# A minibinder for a bacterial methylated-DNA--protein-cysteine methyltransferase

Target sequence: MIEHFLMESPLGTLTLVNTNGVLSGLYMPDHLRGPRAESLGSRVTSGFDIVRSQLSEYFERKRIHFDLSIALYGTTFQQSVWNLLQTIPYGETRSYGELADLLGNRLAIRAVGLANGRNPISVIIPCHRVVGSNGSLTGYAGGLEQKRRLLELEAANVISQRQLSLS

Starting binder: MSRVLVMWKDENGVSMSKILHIASRRALRRLRRAAERAARAASGPEARRFNAELNREARRLSRPVRPRGGVSVIFID

Folding the sequences together gives this model.
């Protein structure tokens, strides 16, 4: 059973997708490589409480870690990239080359970028934390403006936490 | 706080993952030892102890880790 919920956020309306009761999708407004409408299942107007609560806390800068089980539908390679993305800490970035190295194949940089752009669960799987080696914001599924906003939100929160600890 | 990426297949063969955030170095060492013992043992008590320790660190509101087979973990320092 596939269901989706439309959640308001500072980035616009997010589409949350559950498959058999487990989070399997999170899509930004105007997602560049978003799901086909028929793959979203039935729209629901209630539920998704835990995911919605954690996302609200994240956008309010009260949460830096998600405590959620997620379901990954994709090729073995896509899943390896998406799981590796989950290891990038809040407020940090990694290059596509660094991720390819960690996967044991530096020649896979382009494939890593493609998998990053196919991330089915934006924000929670932090594809926004992957940047080009020169800092460029290429390869983000939710669009470059949304990637910039997510990085700025995380950077601002890191700065605020440092300022509080210096008092 | 140390992080552990947990990867498993659910009862329907679906690939699942979760990041555990472990504040206690003692709890982290306990989990790592349980994982090592489970990896050496063929099955049985060590695997059950590892799964129990793993679920102790997972939040109760999330779906617990209930794999059909082994659990893969990556300890992220």
């Amino acid at each position: 059973m596939i269901e989706h919920f439309l959640m308001e956020s500072p980035l616009g309306t997010l589409t949350l997708v559950n498959t058999n009761g487990v989070l399997s999708g999170l899509y930004m407004p105007d997602h560049l490589r978003g799901p086909r409408a028929e793959s979203l299942g039935s729209r629901v107007t209630s539920g998704f409480d835990i995911v919605r609560s954690q996302l609200s806390e994240y956008f309010e800068r009260k949460r830096i870690h998600f405590d959620l089980s997620i379901a990954l539908y994709g090729t073995t390679f896509q899943q390896s990239v998406w799981n590796l993305l989950q290891t990038i800490p809040y407020g940090e970035t990694r290059s596509y080359g660094e991720l390819a190295d960690l996967l044991g194949n530096r020649l896979a940089i382009r494939a890593v970028g493609l998998a990053n752009g196919r991330n089915p669960i934006s924000v929670i799987i932090p594809c926004h934390r992957v940047v080009g080696s020169n800092g460029s914001l290429t390869g983000y599924a939710g669009g470059l403006e949304q990637k910039r906003r997510l990085l700025e939100l995380e950077a601002a929160n890191v700065i605020s936490q440092r300022q509080l600890s210096l008092s | 706080m140390s992080r552990v990426l947990v990867m498993w297949k659910d009862e329907n063969g679906v690939s699942m993952s979760k990041i555990l955030h472990i504040a206690s170095r003692r709890a982290l060492r306990r989990l790592r030892r349980a994982a090592e013992r489970a990896a050496r043992a063929a099955s049985g008590p060590e695997a059950r102890r590892f799964n129990a320790e793993l679920n102790r660190e997972a939040r109760r509101l999330s779906r617990p880790v209930r794999p059909r087979g082994g659990v893969s973990v990556i300890f992220i320092d």

All structures and binding effects here are predicted from computer models, not measured.

## The two strands and the chain's start

Binder V14, on the second strand, rests against target Y73. True or false: V14→N changes predicted binding very little compared with the template, the best design so far (initially the starting binder).

Result: False; predicted binding deteriorates. N14 still meets Y73, but a polar amide probably suits the aromatic ring less well than valine does.

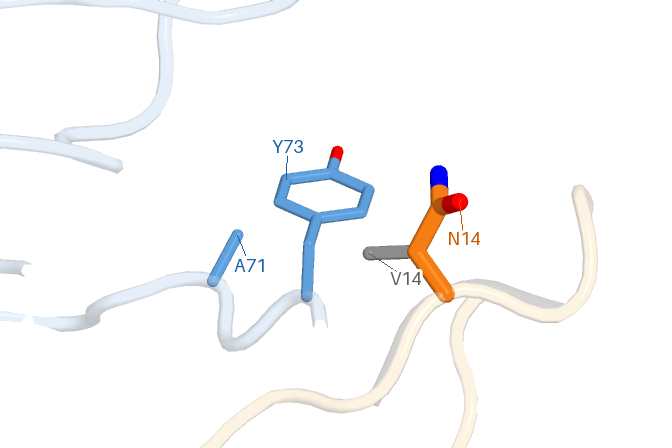
V14→N beside target A71 and Y73, with the old side chain gray, the new one orange and target residues blue. Here and below, any dashes link polar atoms that lie close in one sampled model; the discussion ignores those that don't recur across predictions.

Binder R63, in a loop, hydrogen-bonds to target S69 through its backbone. Is the R63→E candidate a poorer binder than the template?

Result: No, it is predicted to be equivalent. E63 has no lasting target contact, so that bond seems dispensable.

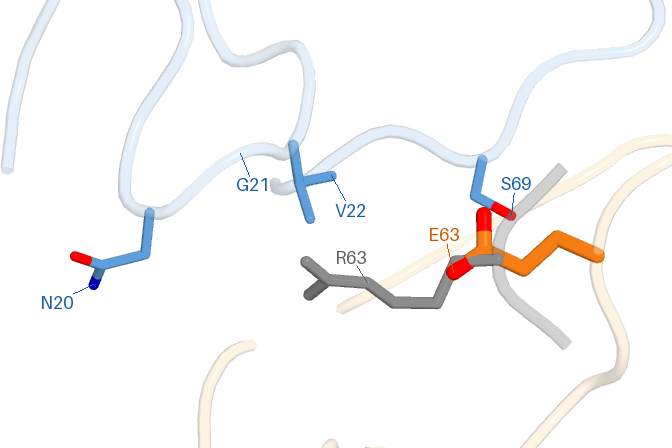
R63→E near target V22 and S69.

Binder L5, on the first strand, lies against target N83 and Q86. Briefly: L5→Q and binding?

Result: No clear predicted effect. Q5 packs against N83 and hydrogen-bonds to its backbone, while binder S17 gains contact with target I70. These may offset the lost packing against Q86.

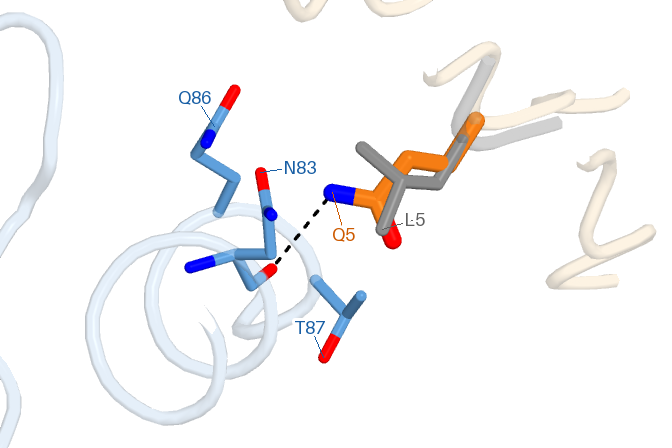
L5→Q with target N83, Q86 and T87.

Binder M1 has no consistent target contact. How does binding shift, if at all, with M1→S?

Result: It hardly shifts in the prediction. S1 also stays free, suggesting that the terminus contributes little.

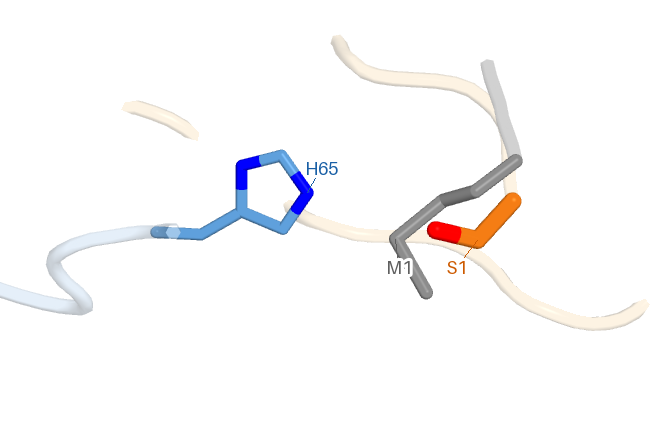
M1→S near target H65.

Binder M1 is free, while R3, on the first strand, hydrogen-bonds to the backbone of target T87. Is it true that M1→I + R3→Y would leave binding unaffected?

Result: Yes, predicted binding is essentially unaffected. I1 stays free. Y3 gives up the T87 bond and leans on target H65, while binder H21 loses its packing there, so gains and losses may cancel.

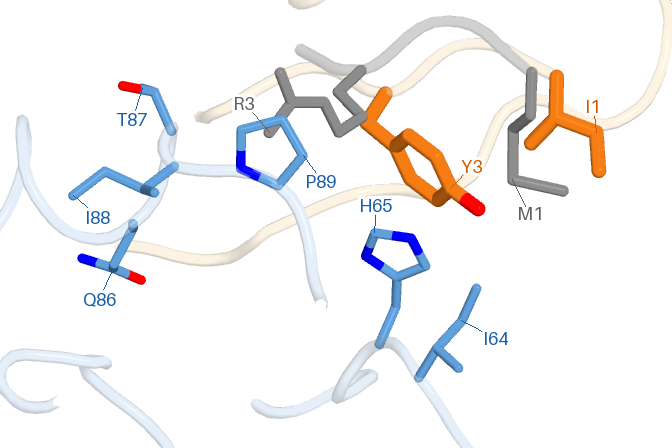
M1→I + R3→Y with target H65, Q86 and T87.

## The strand pairing and the second helix

Binder L5 touches target N83 and Q86; binder S15 pairs backbones with target L72 and hydrogen-bonds to Q79. Is L5→K + S15→K a gain or a loss for binding?

Result: Seemingly a large loss, with no reliable docked arrangement predicted. Long, charged side chains may be hard to accommodate here, but neither substitution can be singled out.

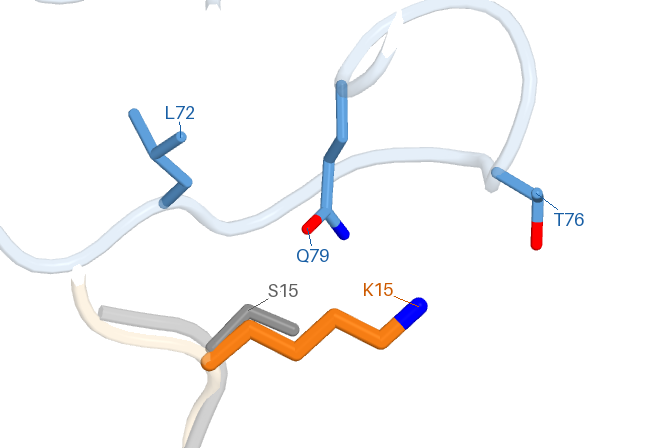
S15→K with target L72, T76 and Q79.

Binder S17, on the second strand, pairs backbones with target I70 and hydrogen-bonds to N83 and Q86. True or false: S17→E changes binding very little.

Result: False; predicted binding deteriorates sharply, and the binder's placement becomes uncertain. Glutamate is probably too large for the space where serine's hydroxyl meets the target helix, and burying its charge could add to the cost.

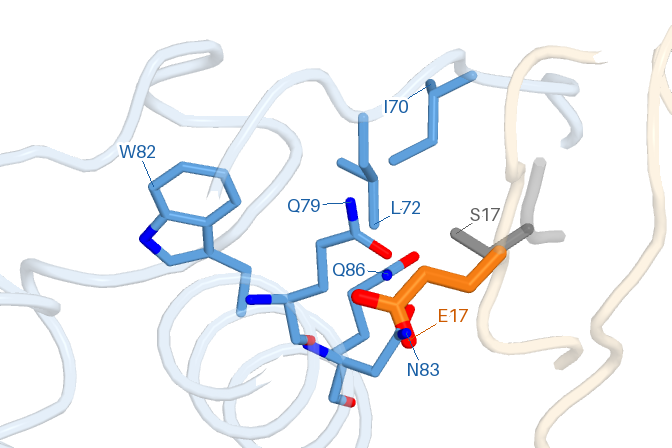
S17→E laid onto the template's pose, near target I70, N83 and Q86.

Binder L61, in the second helix, makes no sustained target contact. Is the L61→W candidate a poorer binder than the template?

Result: No, the two are predicted to be equivalent. W61 also stays off the target, which likely explains why its bulk matters little.

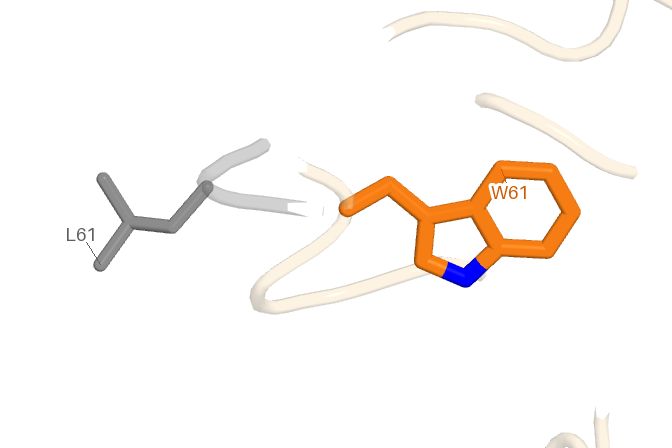
L61→W with the old binder laid onto the new pose and no target residue close enough to draw.

Binder S62, in the loop after that helix, only grazes target D67. Briefly: S62→L and binding?

Result: Predicted binding improves, and this candidate becomes the template. L62 itself has no persistent target contact. Binder K18 now packs against target D67, and binder R3 trades its bond to target T87 for packing against H65. The benefit may be indirect, though these contacts do not establish its cause.

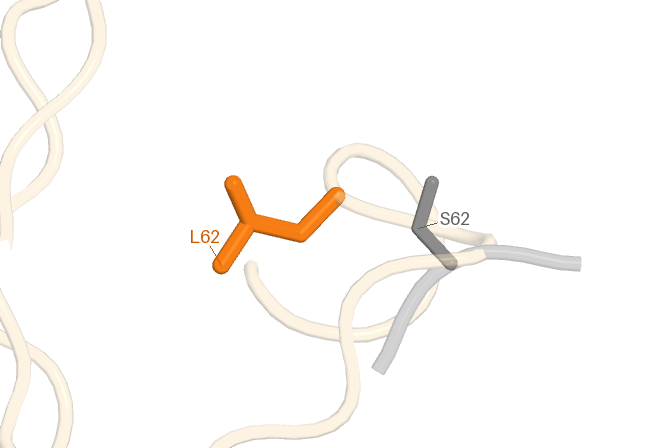
S62→L with the old binder laid onto the new pose and no target residue within drawing range.

## The side chains facing the target helix

In the template, now carrying L62, binder S15 pairs with target L72 and hydrogen-bonds to Q79. How does binding shift, if at all, with S15→A?

Result: Predicted binding stays about level. A15 keeps the backbone bond to L72 and packs against Q79, so the hydroxyl appears optional.

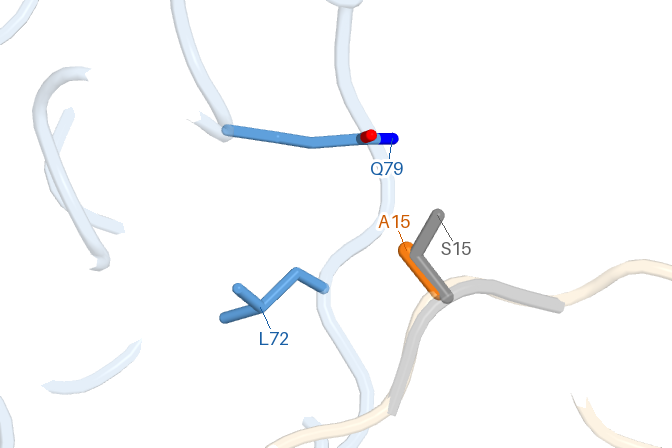
S15→A with target L72 and Q79.

Binder S17 bonds to target I70, N83 and Q86. Is it true that S17→M would leave binding unaffected?

Result: No, predicted binding drops steeply, and no dependable complex emerges. Methionine is uncharged yet fares badly like glutamate, pointing to size or the missing hydroxyl as the shared problem.

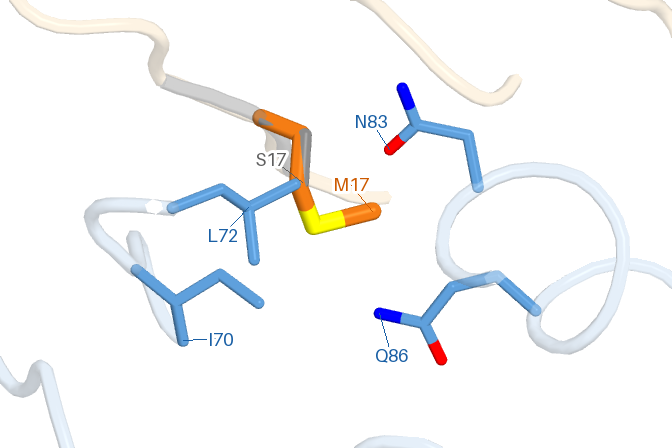
S17→M among target I70, L72, N83 and Q86.

Binder M7, on the first strand, touches target N83, which S17 bonds to along with I70 and Q86. Is M7→S + S17→E a gain or a loss?

Result: A heavy predicted loss, with no trustworthy placement. S17→E was already damaging alone; shortening M7 does not rescue it, and M7's own importance remains unknown.

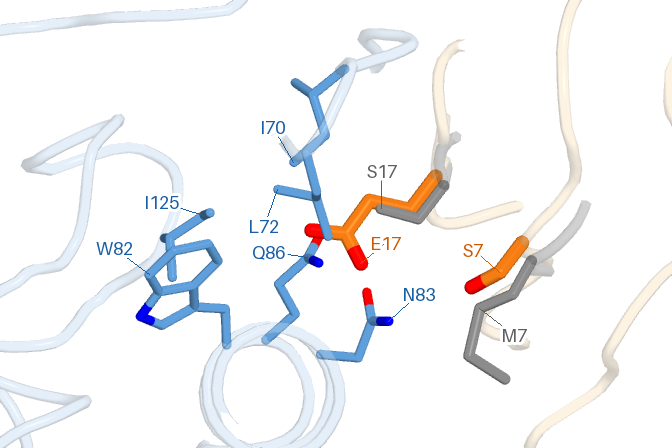
M7→S + S17→E laid onto the template's pose, near target I70, W82, N83 and Q86.

On the binder's first strand, L5 contacts target N83 and Q86, and W8 just brushes target S69. True or false: L5→H + W8→T changes binding very little.

Result: False; predicted binding deteriorates greatly, and the docking is uncertain. Histidine's ring may fit poorly against the target helix, or losing tryptophan may unsettle the binder's fold; this candidate cannot distinguish the two.

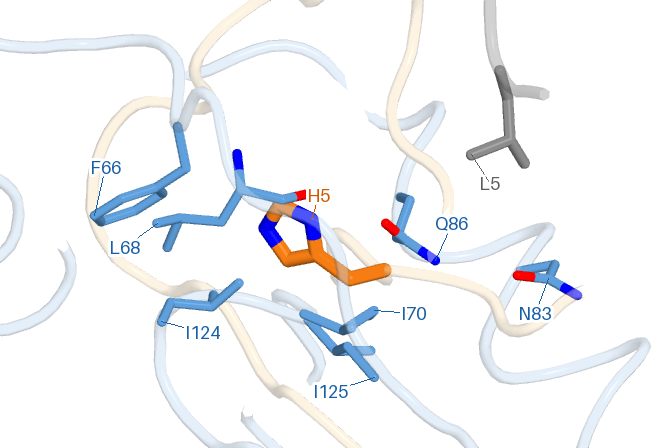
L5→H laid onto the template's pose, near target F66, N83 and Q86.

Binder S17 bonds to target I70, N83 and Q86, while I76, in the binder's tail, rests on target T87. Is the S17→A + I76→S candidate a poorer binder than the template?

Result: Yes, it is predicted to be poorer. A17 keeps the backbone bond and packs against I70, but loses the bonds to N83 and Q86. S76 still touches T87, and binder R3 gains a bond to target Q86's backbone. Alanine apparently fits where longer residues do not; the decline could reflect the lost hydroxyl, the smaller residue at 76, or both.

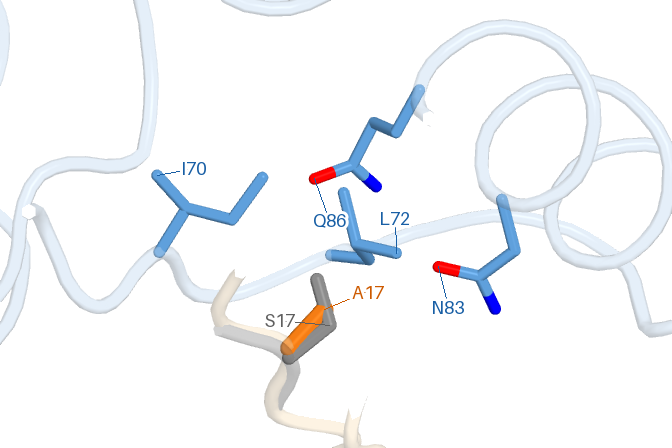
S17→A with target I70, L72, N83 and Q86.

## The target loops and nearby helix contacts

Binder K18, on the second strand, forms a salt bridge with target D67 and packs along D67, L68 and S69. Briefly: K18→R and binding?

Result: No appreciable predicted effect. R18 keeps the salt bridge and the packing against L68 and S69, while binder R3 gains a hydrogen bond to target H65. Either positive side chain seems to suit the aspartate.

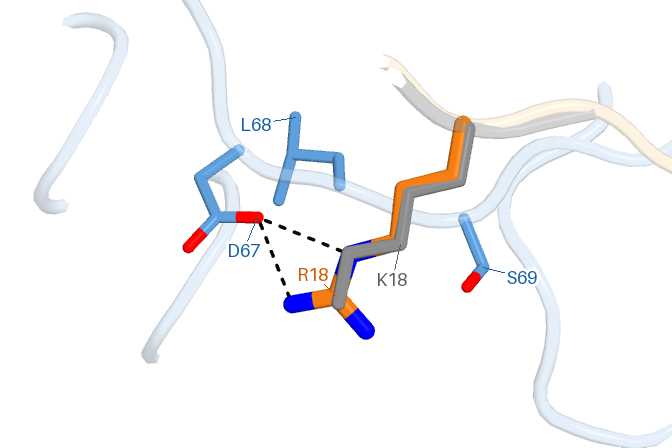
K18→R with target D67, L68 and S69.

Binder I19, on the second strand, lies against target Q86; binder loop residue P64 has no stable target contact. How does binding shift, if at all, with I19→V + P64→E?

Result: Predicted binding shifts strongly upward, and this candidate becomes the template. V19 only skims target F66, D67 and Q86, while E64 hydrogen-bonds to target S69. The new bond, a more adaptable loop without proline, or reduced crowding at 19 could each help, but neither substitution is tested alone.

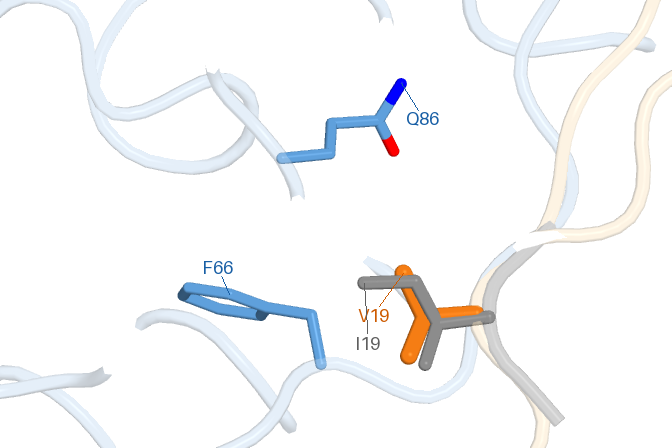
I19→V with target F66 and Q86.

Binder L5 contacts target N83 and Q86, and binder V14 contacts target Y73. Is it true that L5→F + V14→A would leave binding unaffected?

Result: No, predicted binding falls far, with no convincing docked structure. Phenylalanine may crowd the target helix and alanine may cover too little of Y73, though their effects cannot be separated.

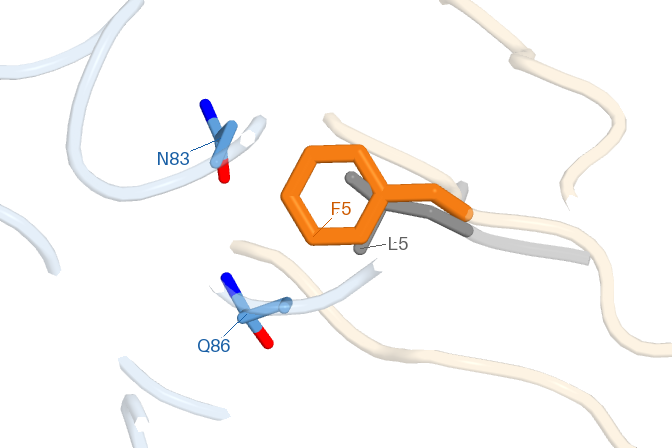
L5→F laid onto the template's pose, near target N83 and Q86.

## The whole interface

The best design carries I19→V + S62→L + P64→E. It is predicted to bind far better than the starting binder, with a confidently modelled interface.

Final binder: MSRVLVMWKDENGVSMSKVLHIASRRALRRLRRAAERAARAASGPEARRFNAELNREARRLLREVRPRGGVSVIFID

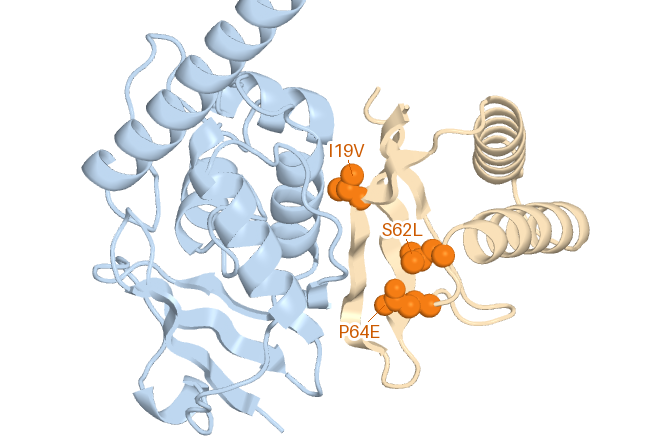
The final complex, with the target pale blue, the binder pale orange and the substituted side chains as orange spheres.

The predictions favor a binder strand that pairs its backbone with target I70 and L72 through positions 17 and 15. Position 17 does best as serine, small and able to hydrogen-bond to target N83 and Q86; glutamate and methionine should be avoided. Position 15 accepts serine or alanine. Along the same strand, the models favor valine over asparagine at 14, against target Y73, and accept lysine or arginine at 18, opposite target D67. Binder M16 packs against target V22, I70 and A71, though no alternative is tested.

Facing the target helix, binder position 5 takes leucine or glutamine. Lysine, histidine and phenylalanine there are suspect, but each appears only alongside another substitution. Binder M7 and I76 add packing against target N83 and T87, and binder R3 and H21 meet target H65. Binder positions 1, 61 and 63 tolerate the changes tried. Finally, the predictions favor leucine at 62 and the combination of valine at 19 with a glutamate at 64 that reaches target S69.